Researcher: The target is a DUF218 domain-containing protein from Zymoseptoria.

Target sequence: MTELTIPLPSSASPTFTHLILVCGHATYIGATTPSSASLDEQNWSLQSFQRSNPTTHKPGEHHTFLSHIHSAASLAASTPSSLLIFSGGQTTPTEPSNPDELTEAQSHARLLQMHISTLPASSQENLTYASENSATDSYQNLLFSILLFHHLTHAYPAHVTVITHAFKTPRFLHLHGPAIKFPAHRLRVLGINPPFTAQEAEETEIGERERGYAPWKEDLYGVGEVLGRKRRERGWDDERVKDGWMDELSDEVRELLEWKGGSTGREIFPKALPWEEEGAE

Starting minibinder: MKEYKLEFEKDEDGDLVLKGATLFDEETGYYISVPPFWGDDTEDDVKEALEILESELKNVKYILENS

In silico complex, binder last:
């Protein structure tokens, strides 16, 4: 499930310190050749709001998802100490149009592979990537990718760049990062929005504030009735976590995975976590 | 037309720190944001942020031109 590509003809072994995380939003279900297949909206499993709208001249959001992937590849290729992780599980299980049963992360890794041949050879040598295949929401995108980074590299990242929609930046910086006590100065969001009309931008801001940020503010760990239900609807299954590589985590991190935000859902996890200090395990 | 915005705050030592950088491109409608990590040198942070914003707009335009 995890794809690790190391283009190292040299004698040097990489030391990874920087996690570049791409949050999944949809699954690519098209062919792997030609690379132009990724531009065809029909090759993506999109929700209705993500599809093109000829009345408003809105392009399909798959163009924005591609820009997230290409942005991540470019940043990772120019940052030799970085590990690129695509994050997102199988949010449409058993869908007939997804015959390979790909997760969002796996499908985005395929899109990267389709794109990688267009990069200079030196950039390809610096590009190492993997897929995080369990996450069903933005909190899990962040936490599980940090844990996968540690599993693969045996260190926690000194820096995290999250690549996602710009309008989600406040939930990552003000809610998700603090919820897992990842230091604010080591976390950033590289945000790219779809091209919105003025009305769409306003509606998106309101929707994010009221239906994204606000629920997360009241339920920091996503385990309450509203956010927990959304996880289950997206295919979240606690049994998969127990059966995966995550079973070998430290006691404190295992406790974090079970933490429910105390009696209010808003209480920060009370124990020290290994990533709070640079170089700590 | 491209619209850039930079946001700064002072840290505990009184030094300016770049907290946010955004680019809105009227031609494509894309909005891109990237605050830098808190580095040792604000001028380097601004330079990095602007380079990232320009690179990402180029990526977006490339994708649009090839769709």
């Amino acid at each position: 499930m995890t794809e690790l590509t190391i283009p190292l003809p040299s004698s040097a072994s990489p030391t990874f310190t920087h996690l570049i995380l791409v949050c999944g939003h949809a699954t690519y279900i098209g062919a792997t050749t030609p690379s132009s297949a990724s531009l065809d909206e029909q090759n993506w499993s999109l929700q209705s709001f993500q599809r093109s709208n000829p009345t408003t001249h809105k392009p399909g959001e798959h163009h924005t998802f591609l820009s997230h992937i290409h942005s991540a590849a470019s940043l990772a290729a120019s940052t030799p100490s970085s590990l690129l992780i695509f994050s997102g599980g199988q949010t449409t299980p058993t869908e007939p149009s997804n015959p390979d049963e790909l997760t969002e992360a796996q499908s985005h890794a395929r899109l990267l592979q389709m794109h990688i041949s267009t990069l200079p050879a030196s950039s390809q040598e610096n590009l190492t990537y993997a897929s995080e295949n369990s996450a069903t929401d933005s909190y899990q995108n962040l936490l599980f990718s940090i844990l996968l980074f540690h599993h693969l590299t045996h260190a926690y990242p000194a820096h995290v760049t999250v690549i996602t929609h710009a309008f989600k930046t406040p939930r990552f910086l003000h809610l998700h990062g603090p919820a897992i006590k990842f230091p604010a100065h080591r976390l950033r969001v590289l945000g790219i929005n779809p091209p919105f009309t003025a009305q769409e931008a306003e509606e998106t801001e309101i929707g994010e504030r009221e239906r994204g940020y606000a629920p997360w503010k009241e339920d920091l760990y996503g385990v309450g009735e509203v956010l927990g239900r959304k996880r289950r609807e997206r295919g979240w299954d606690d049994e998969r976590v127990k059966d995966g590589w995550m079973d070998e985590l430290s006691d404190e991190v295992r406790e974090l995975l079970e933490w429910k935000g105390g009696s209010t859902g808003r209480e920060i996890f009370p124990k020290a976590l290994p990533w709070e200090e640079e170089g700590a395990e | 037309m491209k619209e850039y915005k930079l946001e700064f705050e002072k840290d505990e030592d009184g030094d300016l720190v770049l907290k946010g950088a955004t680019l809105f491109d009227e031609e494509t409608g894309y909005y891109i944001s990237v605050p830098p990590f808190w580095g040792d040198d604000t001028e380097d942070d601004v330079k990095e942020a602007l380079e990232i914003l320009e690179s990402e707009l180029k990526n977006v335009k490339y994708i649009l031109e090839n769709s």

Modeller: All structures and binding outcomes here are computed predictions, not experimental measurements.

Researcher: What happens with Pro36Asp and Asn59Ala in the binder?

Modeller: Predicted binding is weaker, so the starting design remains our reference, the design to beat. There, loop residue Pro36 grazes the target's Arg188, while helical Asn59 lies lightly against its His70, Ser71 and Ser74. The variant has no reliable pose, and these faint contacts don't reveal which mutation is responsible.

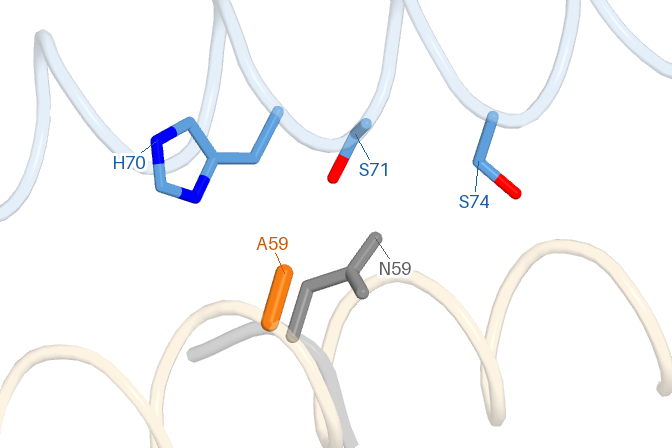
Asn59Ala near target His70, Ser71 and Ser74, with the old side chain gray, the new one orange and target residues blue. The close-ups each come from a single predicted structure, whose polar contacts are dashed; the text counts only contacts that most of the models share.

Researcher: And Glu48Pro with Ser67Thr?

Modeller: The calculation disfavors the pair. In the reference, the binder's Glu48 forms a salt bridge with target Arg188, and its terminal Ser67 rests against target Leu39. The variant cannot be placed confidently. Proline removes the charge and may distort the binder's helix, though threonine could also contribute.

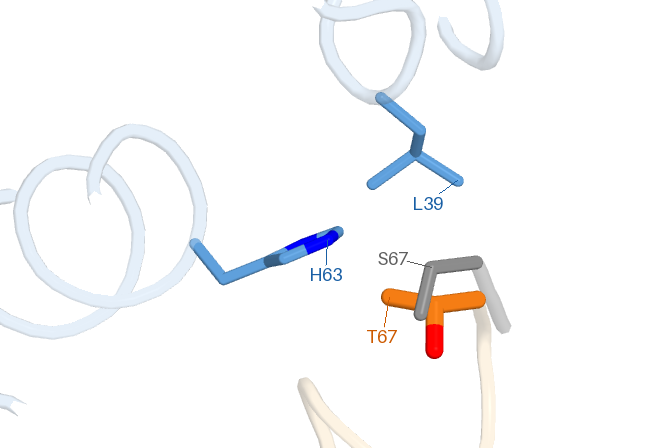
Ser67Thr in the binder, beside target Leu39 and His63.

Researcher: What does Ile32Pro do?

Modeller: It is expected to reduce affinity sharply, and leaves no dependable pose. Ile32 packs against target Ile192 from the binder's third strand, where its neighbors Tyr31 and Ser33 make backbone hydrogen bonds to target Asn193 and Gly191. Proline lacks an amide hydrogen and restricts the backbone, so it probably disturbs this pairing as well as the hydrophobic contact.

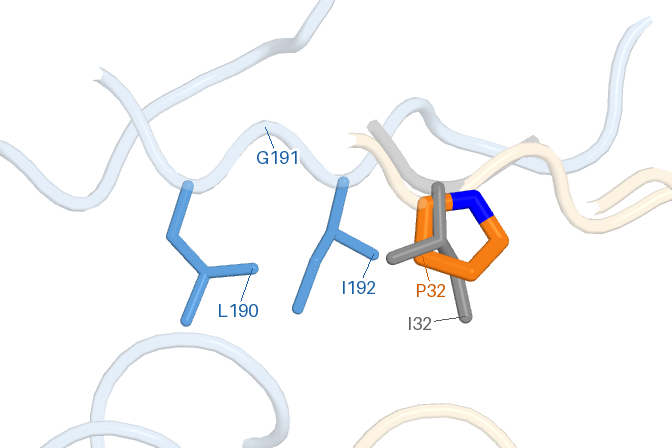
Ile32Pro laid onto the reference pose, with target Leu190, Gly191 and Ile192.

Researcher: How does Thr28Tyr fare?

Modeller: This variant is expected to be a weaker binder. Thr28 sits in a binder loop and only brushes target Pro195. With the position of the tyrosine variant uncertain, the contacts offer no explanation.

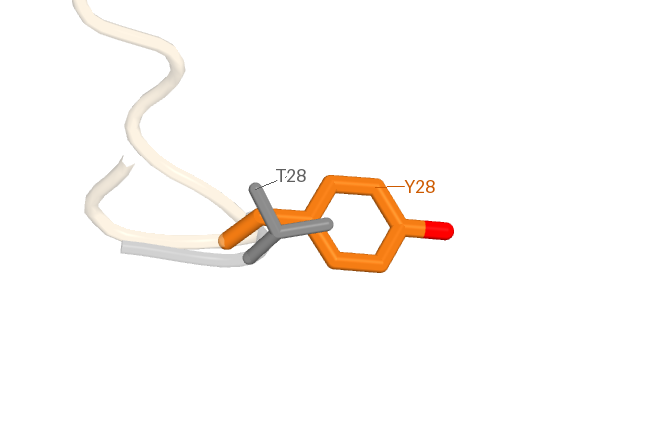
Thr28Tyr laid onto the reference pose, with no target residue close enough to draw.

Researcher: What about Glu48His?

Modeller: It is disfavored by the calculation. No trustworthy pose emerges, but a mostly neutral histidine cannot replace glutamate's salt bridge to target Arg188. As the mutation stands alone, it suggests that this charge pairing matters.

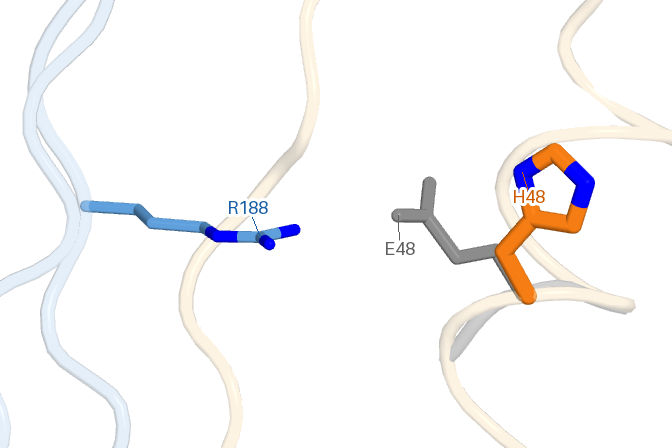
Glu48His superimposed on the reference pose, near target Arg188.

Researcher: Suppose we combine Phe37Tyr and Val60Thr.

Modeller: Predicted binding weakens. In the reference, the binder's loop residue Phe37 lies against target Arg188, and its helical Val60 just reaches target Ser67 and Ile192. Both mutations introduce a hydroxyl, which can be costly if buried without a partner. That is only a possibility, since the variant's pose is unresolved and neither change is isolated.

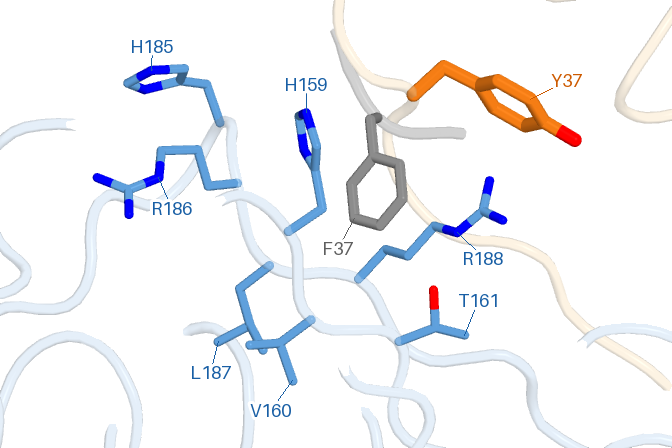
Phe37Tyr beside target His159 to Thr161 and His185 to Arg188.

Researcher: And Ile32Leu together with Asn59Lys?

Modeller: They are expected to lower affinity, so we still keep the starting design. Leucine may fit target Ile192 less well than the β-branched isoleucine, which also suits a strand better. Lysine puts a long, charged side chain where asparagine skims target His70, Ser71 and Ser74. Either could matter, and there is no reliable pose to consult.

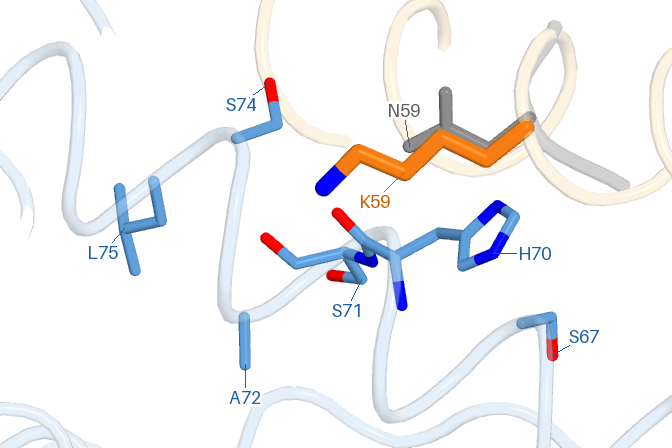
Asn59Lys laid onto the reference pose, near target residues including His70, Ser71 and Ser74.

Researcher: What comes of Tyr31Phe and Asn66Gln?

Modeller: The calculation strongly favors this variant, and it becomes the reference. The binder's Phe31 retains tyrosine's packing on target Ala166 and Asn193 and its backbone bond to Asn193, so the hydroxyl appears dispensable. At the end of the binder's helix, the longer Gln66 settles against target Leu39, which asparagine hardly reached.

Elsewhere, binder Asn59 now packs against and hydrogen-bonds to target His70, while binder Val34 and Ile63 lose their packing on target Leu190 and His70, respectively. The credit can't be divided between the mutations.

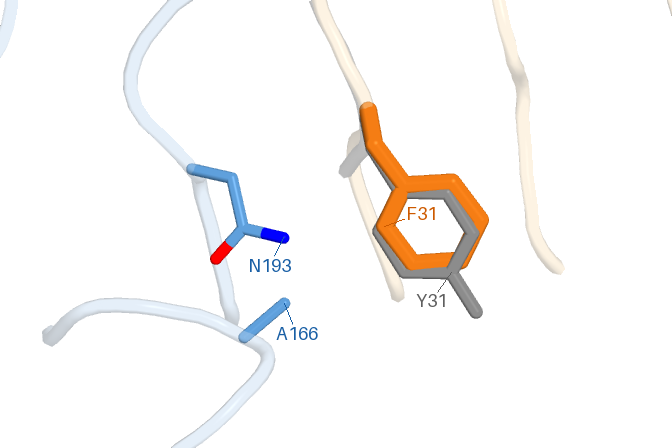
Tyr31Phe next to target Ala166 and Asn193.

Researcher: What is the effect of Tyr30Ala?

Modeller: Predicted binding is much weaker. In the reference, Tyr30 on the binder's third strand lies against target Pro194 and Pro195. Aromatic rings stack well on prolines, and a methyl group probably cannot cover that surface, although the variant's own placement is uncertain.

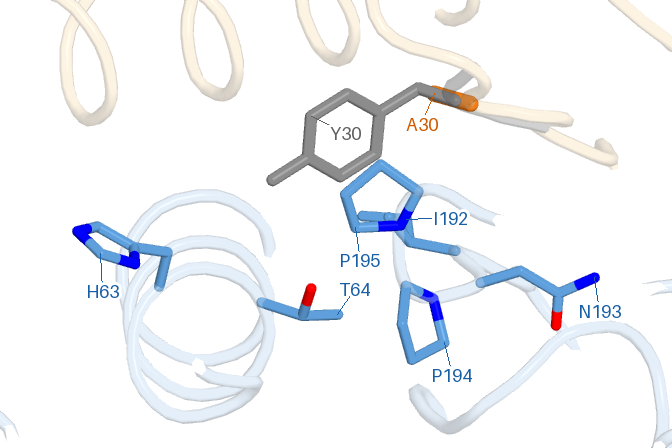
Tyr30Ala overlaid on the reference pose, with target His63, Thr64 and Ile192 to Pro195.

Researcher: And Glu56Leu?

Modeller: It is expected to enhance affinity, and we carry it into the reference. On the binder's helix, glutamate's hydrogen bond to target Ser71 gives way to leucine packing on the same residue. A nonpolar side chain may suit this spot because it avoids stripping water from a charge.

Binder Tyr30 also gains packing and a hydrogen bond with target Thr64, and binder Val34 regains target Leu190. In exchange, binder Asn59 loses its hydrogen bond to target His70, and binder Ile63 its packing on target Ser67.

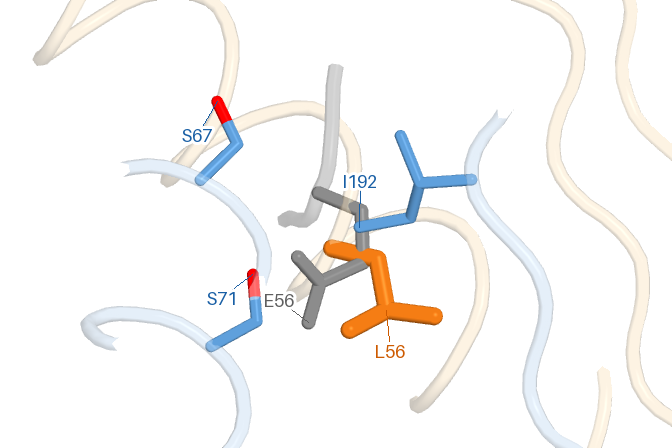
Glu56Leu among target Ser67, Ser71 and Ile192.

Researcher: How about Ser33Gln?

Modeller: The calculation disfavors it, so serine stays. Both residues make the same backbone hydrogen bond from the binder's strand to target Gly191. The contacts don't account for the difference, though there may be little room for a longer side chain.

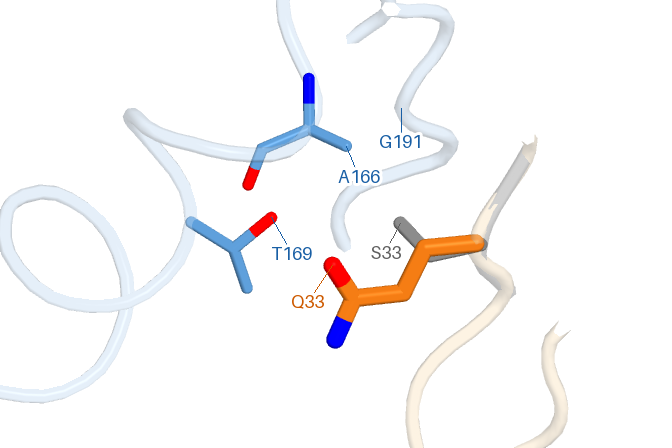
Ser33Gln with target Ala166, Thr169 and Gly191.

Researcher: What does Tyr30Trp give?

Modeller: The variant is expected to be a far weaker binder, and the reference is unchanged. Tryptophan keeps tyrosine's packing on target Thr64, Ile192 and Pro195 and adds Asn193 and Pro194, but loses the hydrogen bond to Thr64. Hydrogen bonds from binder Asn59 to target Ser71 and from binder Ser67 to target His63 also disappear, perhaps because the larger ring shifts the binder. Together with the alanine result, this suggests the site prefers tyrosine's particular size and hydroxyl.

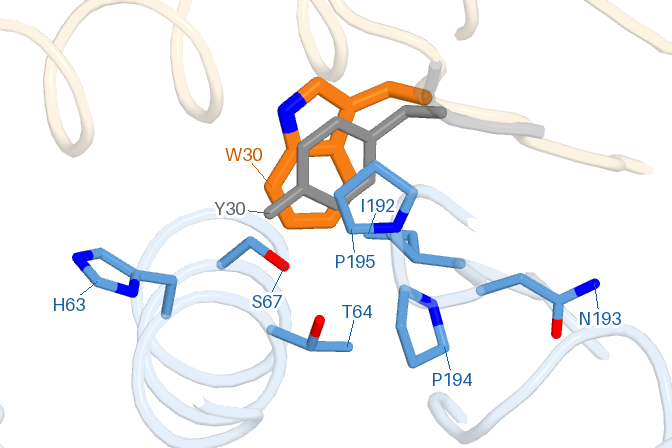
Tyr30Trp amid target His63, Thr64, Ser67 and Ile192 to Pro195.

Researcher: And Val34Met with Pro35Ser?

Modeller: Predicted binding is much stronger, making this the new reference. On the binder's third strand, Met34 keeps valine's contact with target Leu190 and also reaches Arg188. Pro35 packed against target Arg188 and Val189, whereas Ser35 forms a backbone hydrogen bond with Val189. Serine has the amide hydrogen that proline lacks, which plausibly extends the strand pairing, though the mutations' effects aren't separated.

Nearby, binder Pro36 gains packing on target Leu173 and Arg188, and binder Trp38 on target Val160. Lost are the packing of binder Phe37 on target Arg188 and binder Ser67 on target His63, and binder Asn59's hydrogen bond to target Ser71.

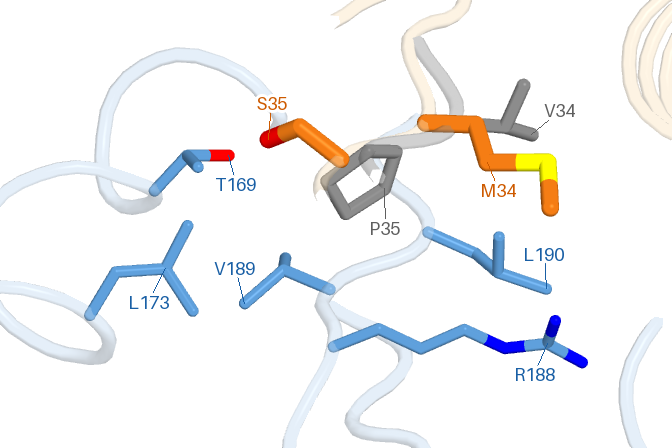
Val34Met and Pro35Ser with target Thr169, Leu173, Arg188, Val189 and Leu190.

Researcher: What about Met34Leu and Glu48Asp?

Modeller: The pair is expected to reduce affinity and isn't kept. Binder Leu34 touches target Arg188 and Leu190 just as methionine does, but Asp48 loses the salt bridge to Arg188 and makes no lasting target contact. Binder Ile52 and Tyr62 also come away from target Leu190 and His70, respectively. Aspartate may be too short despite its charge, though leucine could share the blame.

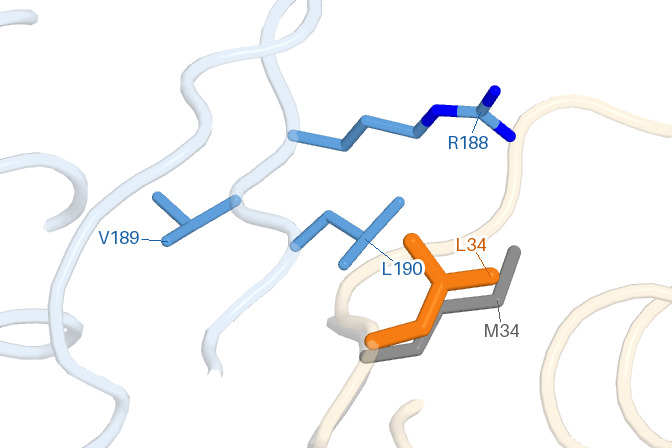
Met34Leu beside target Arg188, Val189 and Leu190.

Researcher: Which design comes out best overall?

Modeller: The one carrying Tyr31Phe, Val34Met, Pro35Ser, Glu56Leu and Asn66Gln. Its interface is modelled with confidence, and its predicted binding is much stronger than that of the starting design.

Final sequence: MKEYKLEFEKDEDGDLVLKGATLFDEETGYFISMSPFWGDDTEDDVKEALEILESLLKNVKYILEQS

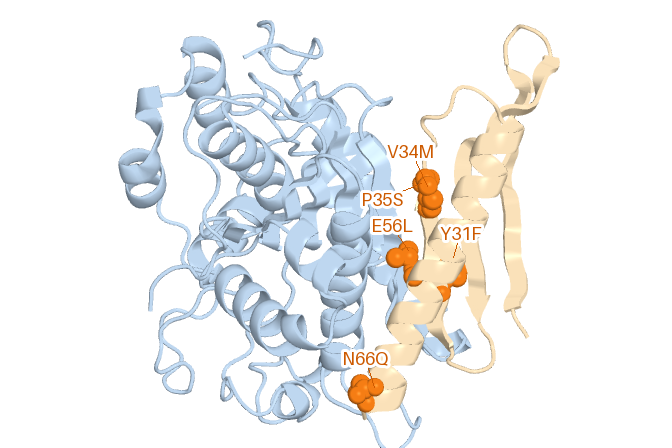
The final complex, with the target pale blue, the binder pale orange and side chains that differ from the start as orange spheres.

Researcher: What does this target want from a binder?

Modeller: The predictions favor a strand whose backbone pairs with target Val189, Gly191 and Asn193, here through binder Ser35, Ser33 and Phe31. Along it, they favor tyrosine at 30 for target Thr64 and the adjacent prolines, a small residue at 33, and nonpolar side chains at 31, 32 and 34. In the following loop, binder Trp38 nestles among target His18, His159, Val160 and Arg186 to Arg188, although no variant probes it.

On the binder's helix, they favor glutamate at 48 to reach target Arg188 and leucine at 56 against target Ser71 and Leu190. Binder Asn59, Tyr62 and Ile63 surround target His70, and binder Gln66 meets target Leu39. The calculations argue against proline within the pairing strand, a much smaller or larger residue at 30, a long side chain at 33, and losing the charge, or probably the reach, of Glu48.